Interviewer: A helical methionine lies where this site's phenylalanines and leucines meet its acidic residues. It belongs to a DUF6894 domain-containing protein from Rhizobium sp. P38BS-XIX, and our binder is a nanobody.

Target: MRFFFHLHSDEIDDIDENGVNFPSLEAARLEACRSAREMIAELVLNDERIDGLAFEIVDEEGTSRATIRFRDLLRLE

Starting nanobody: QVQLQESGGGLVQAGGSLRLSCAASGNILSLYKMGWYRQAPGKEREFVAAIYYGGAADYADSVKGRFTISRDNAKNTVYLQMNSLKPEDTAVYYCASNGPGYWGQGTQVTVSS

Modelled complex:
Amino acid sequence: MRFFFHLHSDEIDDIDENGVNFPSLEAARLEACRSAREMIAELVLNDERIDGLAFEIVDEEGTSRATIRFRDLLRLE
Amino acid sequence: QVQLQESGGGLVQAGGSLRLSCAASGNILSLYKMGWYRQAPGKEREFVAAIYYGGAADYADSVKGRFTISRDNAKNTVYLQMNSLKPEDTAVYYCASNGPGYWGQGTQVTVSS
Repeated sequence: MRFFFHLHSDEIDDIDENGVNFPSLEAARLEACRSAREMIAELVLNDERIDGLAFEIVDEEGTSRATIRFRDLLRLE
Repeated sequence: QVQLQESGGGLVQAGGSLRLSCAASGNILSLYKMGWYRQAPGKEREFVAAIYYGGAADYADSVKGRFTISRDNAKNTVYLQMNSLKPEDTAVYYCASNGPGYWGQGTQVTVSS
């Protein structure tokens, strides 16, 4: 199944024009989380904000199947 | 703003291997997906491979099993390992990032028979 990861921010949205084939939506969600965690690490190292960032996972029909907010991947306690 | 610089192209005999590199800099929000395209003389630019920040990758059917895309996020560098090269792989290879119009200058790959 082909999924597209659109990156949303407070300023601009980046569209994933090609997408990538995944065996399942769960596999796509795992990659979006992995990508987001890697990006969060870089943003922290560069003293940049994380709030307002999210991946939206869209299928070939154009249907939004999941949203991964970057802030939800943090454990702040 | 992103900047992309390809390297590693050259002349190689059929059956040989090359490894392309793409050094990226700029806004990491524009680098979460990177990839390679190629353009042979007289043809349109075509998709070769792409990879997300987390490592998931996809390939054009014509290169599956022969080419491998990878990335080193600490260096903001993407690689294309090209094995079992064929004359039809001859092209200028372009690194690309997500977002409109972000392309490198290209690196020539020539595969002789």

Designer: That methionine is the target's M39, counting sequentially along each chain rather than by an antibody scheme. All structures and effects on binding here are computed, not measured. Each mutant is compared with the parent, the best design so far.

Interviewer: In CDR1, Y32 contacts target F5, L7, D14, M39 and F55, hydrogen-bonding to the F5 and D14 backbones. In CDR2, Y53 lies against target S35, E38 and M39. Is Y32V+Y53S predicted to bind more tightly or loosely?

Designer: Much more loosely. V32 keeps only M39 and F55, and S53 just bonds to the S35 backbone. Losing two large rings probably leaves the site poorly filled, though their shares can't be separated.

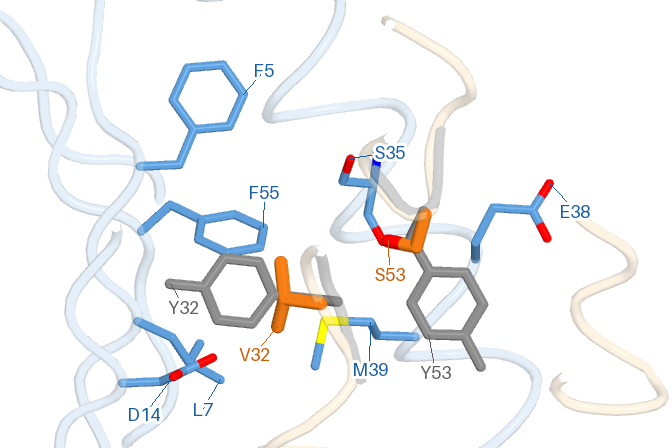
Y32V+Y53S near target F5, D14, S35 and M39, with old side chains gray, new ones orange and target residues blue. Here and below, any dashes link polar atoms that lie close in one sampled model; the text counts only contacts that most of the models share.

Interviewer: CDR1's L29 touches target L7 and L53. Does L29V lose or gain predicted affinity?

Designer: Neither. V29 also reaches M39 and L43, while binder K33 and N98 each lose a hydrogen bond. Either side chain seems to suit this hydrophobic patch, and L29 stays.

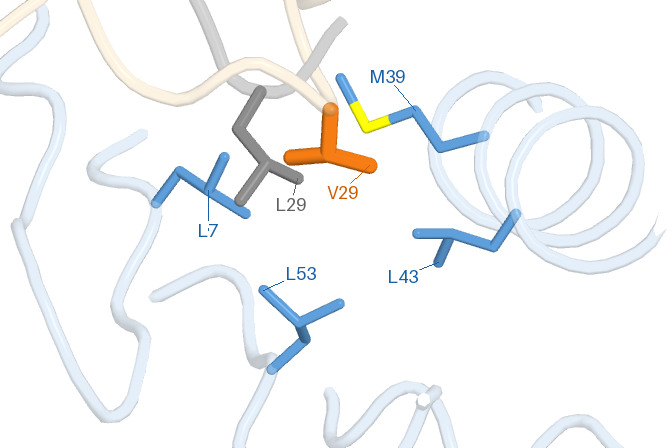
L29V among target L7, M39, L43 and L53.

Interviewer: Y53 rests on the target's helix, and the G54 backbone bonds to E31 and S35 there. How does Y53L+G54T compare in the model?

Designer: It falls far short, with no reliable pose. Branched threonine may crowd the helix, but either substitution could be responsible.

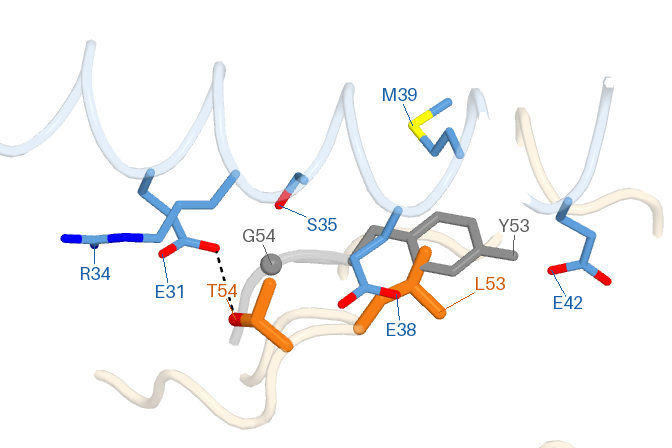
Y53L+G54T beside target E31, S35, E38 and M39.

Interviewer: CDR1's I28 sits against target M39, E42 and L43, and Y32 has its two backbone partners. Is I28F+Y32M expected to engage more strongly?

Designer: No, less strongly. F28 keeps the same neighbours, while M32 loses L7, D14 and both hydrogen bonds. That suggests position 32 is the problem, without isolating it.

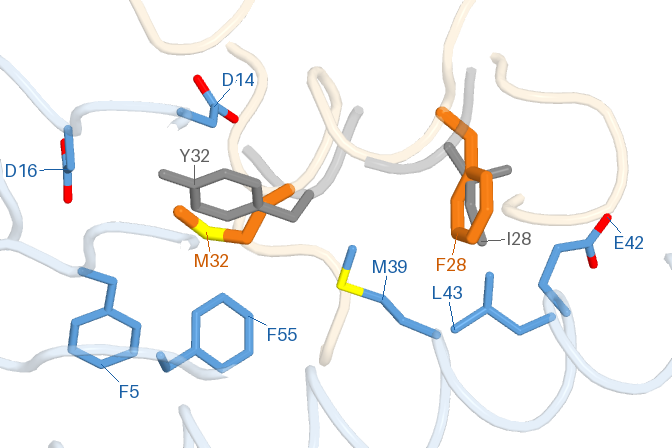
I28F+Y32M with target F5, D14, M39, E42 and L43.

Interviewer: G54 meets target E31 and S35 through its backbone alone. Is G54H tighter or looser in the prediction?

Designer: Looser. Histidine adds packing along the helix and a hydrogen bond to E38, but the backbone bond to E31 goes, as do bonds from binder Y32 and K33. Accommodating the ring probably shifts the nanobody.

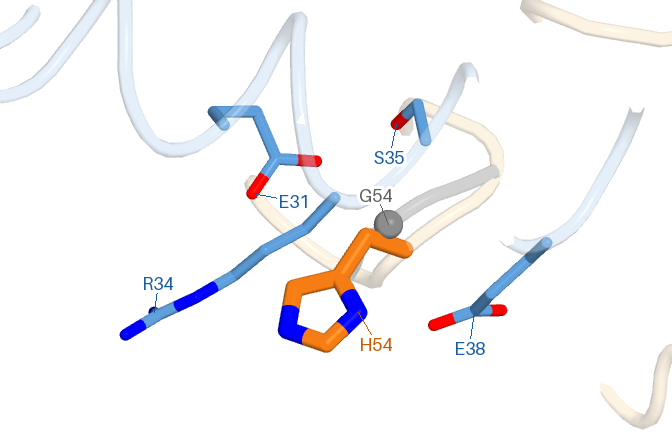
G54H against target E31, R34, S35 and E38.

Interviewer: Does G54A, replacing that same backbone-bonded glycine, lose or gain computed affinity?

Designer: Neither. Alanine touches target R34 and S35 and loses the E31 bond, while framework N73 gains one to E38. A methyl apparently fits, but the parent keeps glycine.

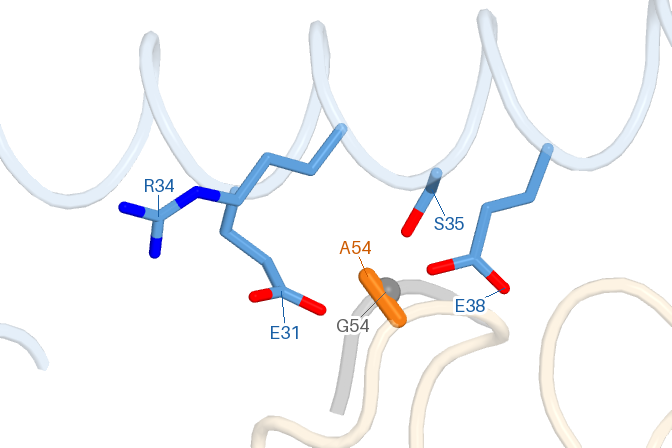
G54A beside target E31, R34 and S35.

Interviewer: Y32 spans the target's hydrophobic patch and D14. How does Y32R compare for predicted affinity?

Designer: It falls short. Arginine keeps both backbone bonds and adds a salt bridge to D14, but loses packing on F5, and binder K33, Y37 and Y52 lose contacts too. A flexible, charged chain may fit these hydrophobic neighbours less well than a ring.

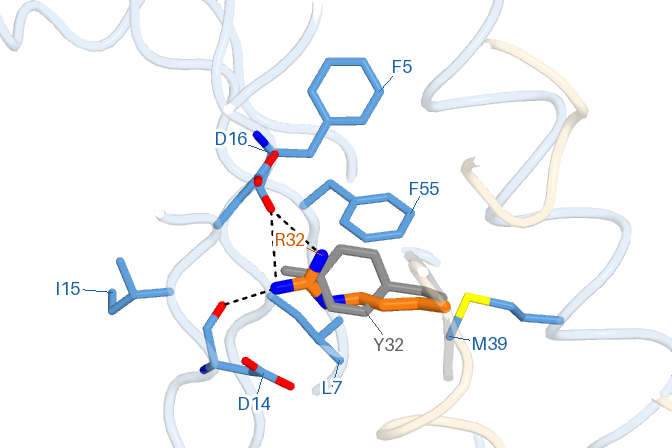
Y32R near target F5, L7, D14 and F55.

Interviewer: CDR1's S30 grazes target D14. CDR2's D58 forms a salt bridge with target R2 and touches V20. Will S30H+D58G engage more strongly in the model?

Designer: Yes, and it becomes the parent. H30 hydrogen-bonds to D14, while G58 gives up the salt bridge and only brushes V20. The new bond may help, as may removing a negative charge near an acidic surface, but neither is tested alone.

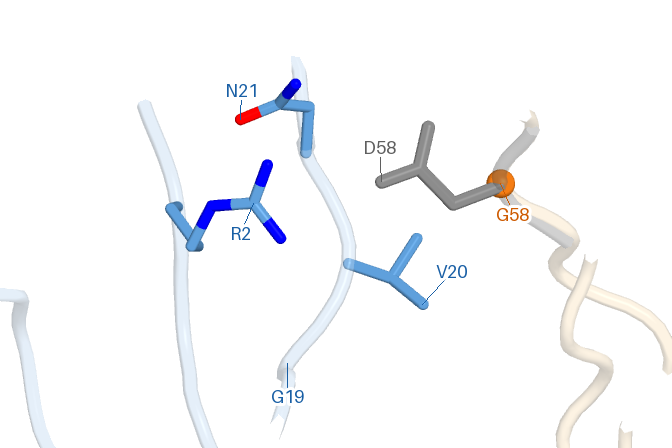
D58G near target R2 and V20.

Interviewer: Y32 still bonds to the target's F5 and D14 backbones, and G58 skims V20. Is Y32F+G58A modelled as tighter or looser?

Designer: Looser. F32 keeps the hydrophobic contacts and A58 packs against V20, but both hydrogen bonds vanish with the hydroxyl. That is the likely cost, although alanine could contribute.

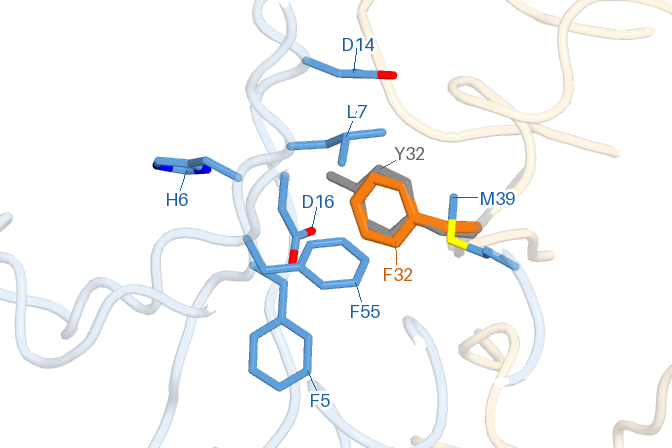
Y32F among target F5, L7, D14 and F55.

Interviewer: G54 bonds to target E31 and S35, and CDR3's G99 lightly touches target D14 and I15. Does G54D+G99M lose or gain predicted affinity?

Designer: It loses a great deal, and no dependable pose emerges. Aspartate near the helix's glutamates could be repelled, or methionine could crowd the target's loop.

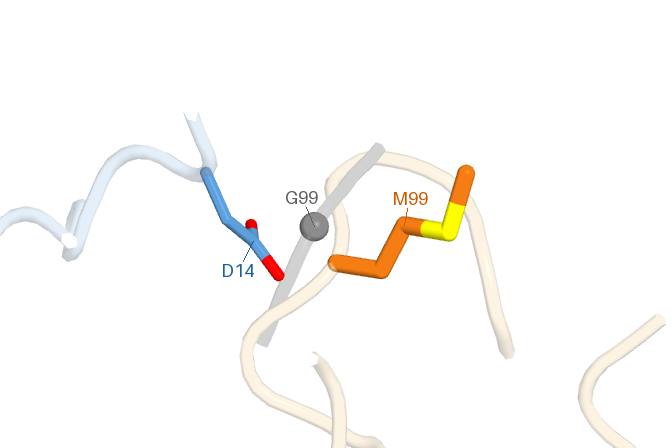
G99M near target D14, with the mutant laid onto the earlier design's pose.

Interviewer: Y32's ring contacts target F5, L7, M39 and F55. How does Y32G compare computationally?

Designer: It falls short. Glycine makes only faint contact with M39. This lone substitution suggests that the side chain's packing and hydrogen bonds together matter.

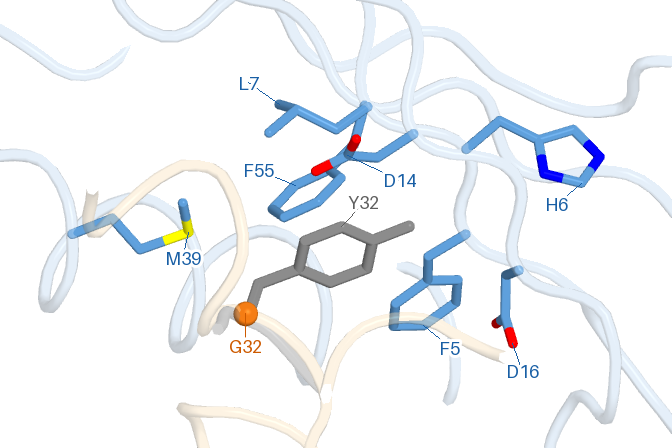
Y32G with target F5, L7, D14, M39 and F55.

Interviewer: Back to G54 and its bonds to target E31 and S35. Is G54E expected to engage more strongly?

Designer: No, far less strongly. Glutamate touches R34 but comes close to the like-charged E38. The S35 bond disappears, and binder Y32 and Y53 lose contacts. Repulsion probably compounds the cost of bulk here.

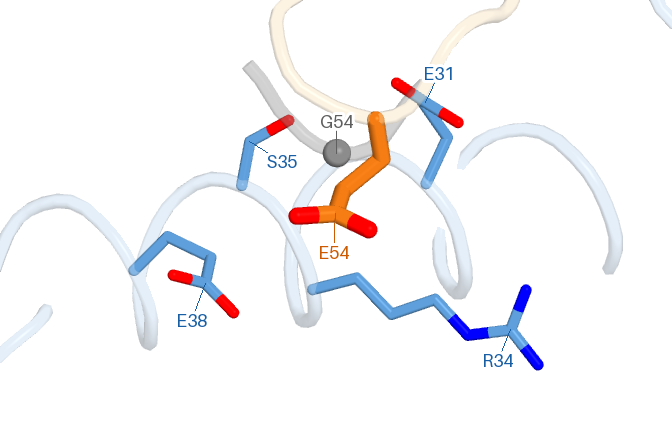
G54E beside target E31, R34, S35 and E38.

Interviewer: CDR2's A56 touches target F22 and bonds to E31 through its backbone, while G58 hardly reaches V20. Is A56P+G58L predicted to be tighter or looser?

Designer: Much looser. L58 packs against target N18 and V20, but proline lacks an amide hydrogen and the E31 bond goes. Binder G55 and H30 lose bonds as well. Proline is a plausible cause, though leucine isn't cleared.

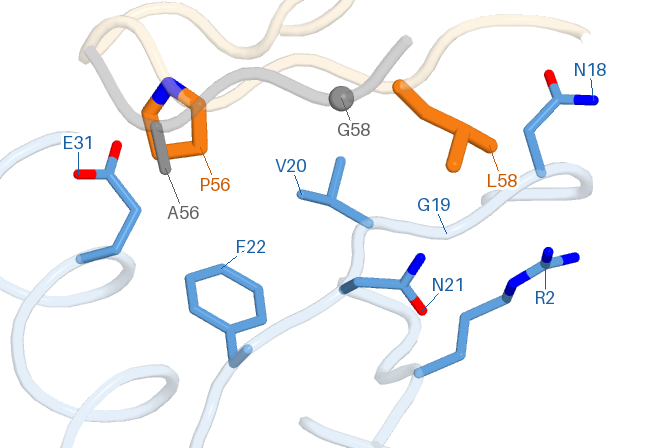
A56P+G58L near target N18, V20, F22 and E31.

Interviewer: In this parent, CDR3's N98 only brushes target D14. Does N98G lose or gain computed affinity?

Designer: It gains, and is carried forward. G98 itself makes little contact, but binder G99 now forms a backbone-to-backbone hydrogen bond with target E17, and P100 rests on that residue. Glycine's flexibility probably lets CDR3 settle against the target's loop.

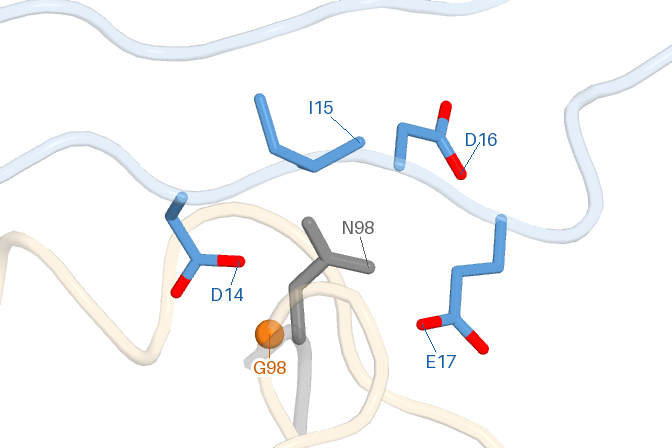
N98G alongside target D14, I15, D16 and E17.

Interviewer: I28 contacts target M39, E42 and L43, and Y32 still bridges the hydrophobic patch and the D14 backbone. How does I28V+Y32H compare in the prediction?

Designer: It outperforms the parent and replaces it. V28 keeps the same partners. H32 gives up F5 but packs against L7, M39 and F55 and hydrogen-bonds to D14, which H30 stops doing. A compact polar ring may suit this boundary, though valine could share the credit.

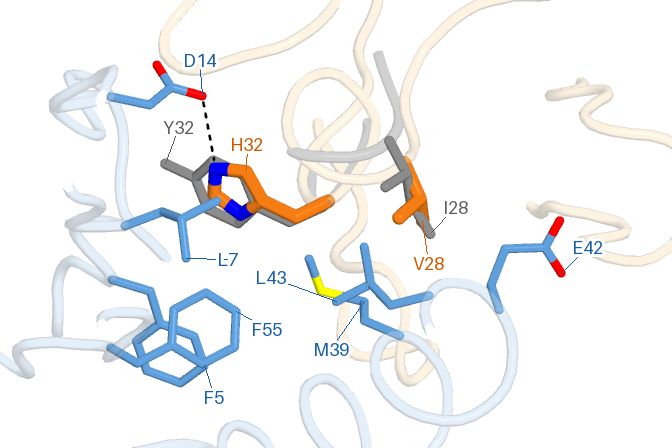
I28V+Y32H with target L7, D14, M39, L43 and F55.

Interviewer: V28 now covers target M39, E42 and L43. Will V28R engage more strongly in the model?

Designer: No, less strongly. Arginine gains a salt bridge to target E48 but leaves M39, and the D14 bond passes from binder H32 to H30. An exposed ion pair probably can't repay the lost hydrophobic contact.

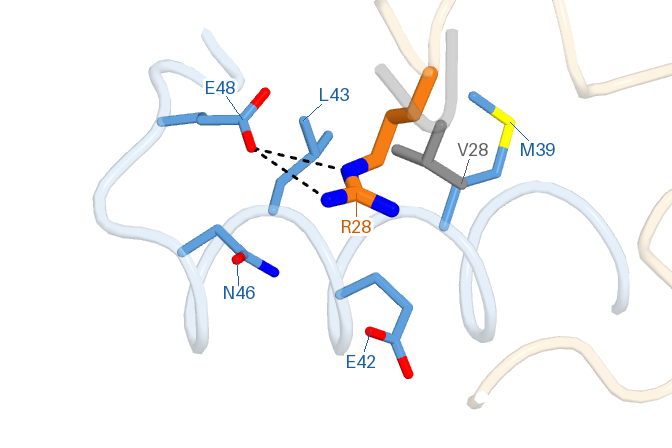
V28R near target M39, E42, L43 and E48.

Interviewer: G99's backbone bonds to target D14 and E17. Is G99L expected to be tighter or looser?

Designer: Looser. Leucine touches D14, but both bonds go, along with binder P100's contact with E17. The side chain seems to hold the two loops apart.

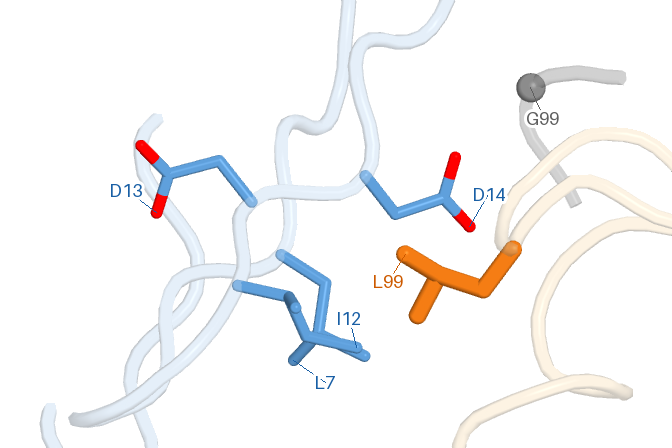
G99L near target I12, D13 and D14, with the old binder laid onto the new pose.

Interviewer: H32 touches target L7, M39 and F55 and bonds to D14. Does H32L lose or gain predicted affinity?

Designer: It loses. Leucine keeps only M39 and F55, and binder V28 slips off M39. Hydrophobicity alone appears insufficient here.

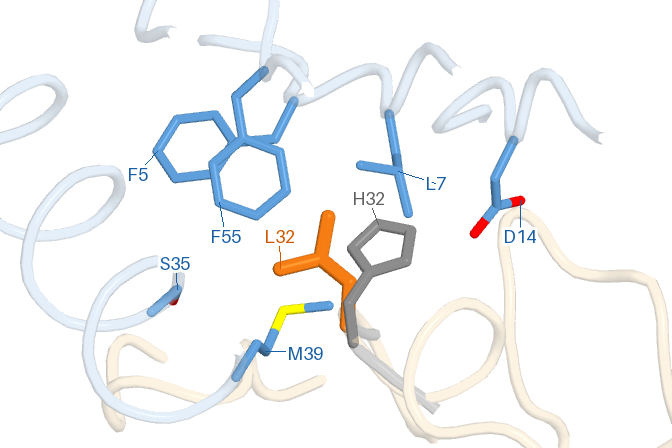
H32L among target L7, D14, M39 and F55.

Interviewer: CDR2's G55 bonds to target E31 through its backbone, and G98 scarcely touches D14. How does G55D+G98S compare in the model?

Designer: It falls far short. D55 keeps the backbone bond and S98 gains a hydrogen bond to D14, but binder G99 and P100 lose their hold on E17. Serine may undo the CDR3 fit, and aspartate near E31 may add repulsion.

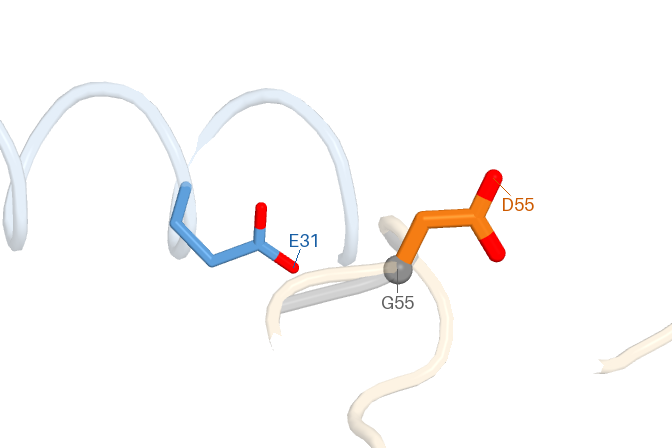
G55D beside target E31.

Interviewer: Which design comes out best overall?

Designer: The one carrying I28V+S30H+Y32H+D58G+N98G. Its modelled interface is confident, and it is predicted to bind far better than the start.

Final nanobody: QVQLQESGGGLVQAGGSLRLSCAASGNVLHLHKMGWYRQAPGKEREFVAAIYYGGAAGYADSVKGRFTISRDNAKNTVYLQMNSLKPEDTAVYYCASGGPGYWGQGTQVTVSS

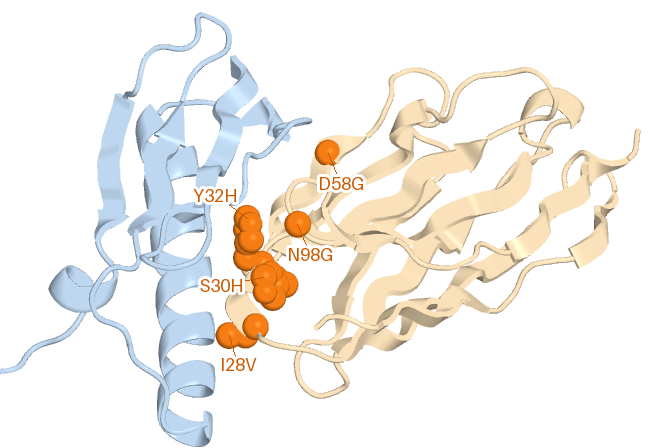
The final complex, with the target pale blue, the binder pale orange and side chains that differ from the start as orange spheres.

Interviewer: So what does this target want from a binder?

Designer: The predictions favor hydrophobic side chains at binder positions 28 and 29, covering target M39, L43 and L7. At 32 they favor a ring that both packs and hydrogen-bonds, histidine in the best design or tyrosine before it. Binder K33 pairs with target D16, and Y52 and Y53 supply broad contacts, though none of these three is varied alone.

They also favor small residues where backbone meets target: glycine or alanine at 54, the original G55 and A56 beside target E31, and glycines at 98 and 99 for the approach to E17. H30 and G58 are supported only as a pair. They disfavor bulk at 54 or 99, acidic residues facing the helix's glutamates, probably proline at 56, and trading hydrophobic packing for a salt bridge at 28 or 32.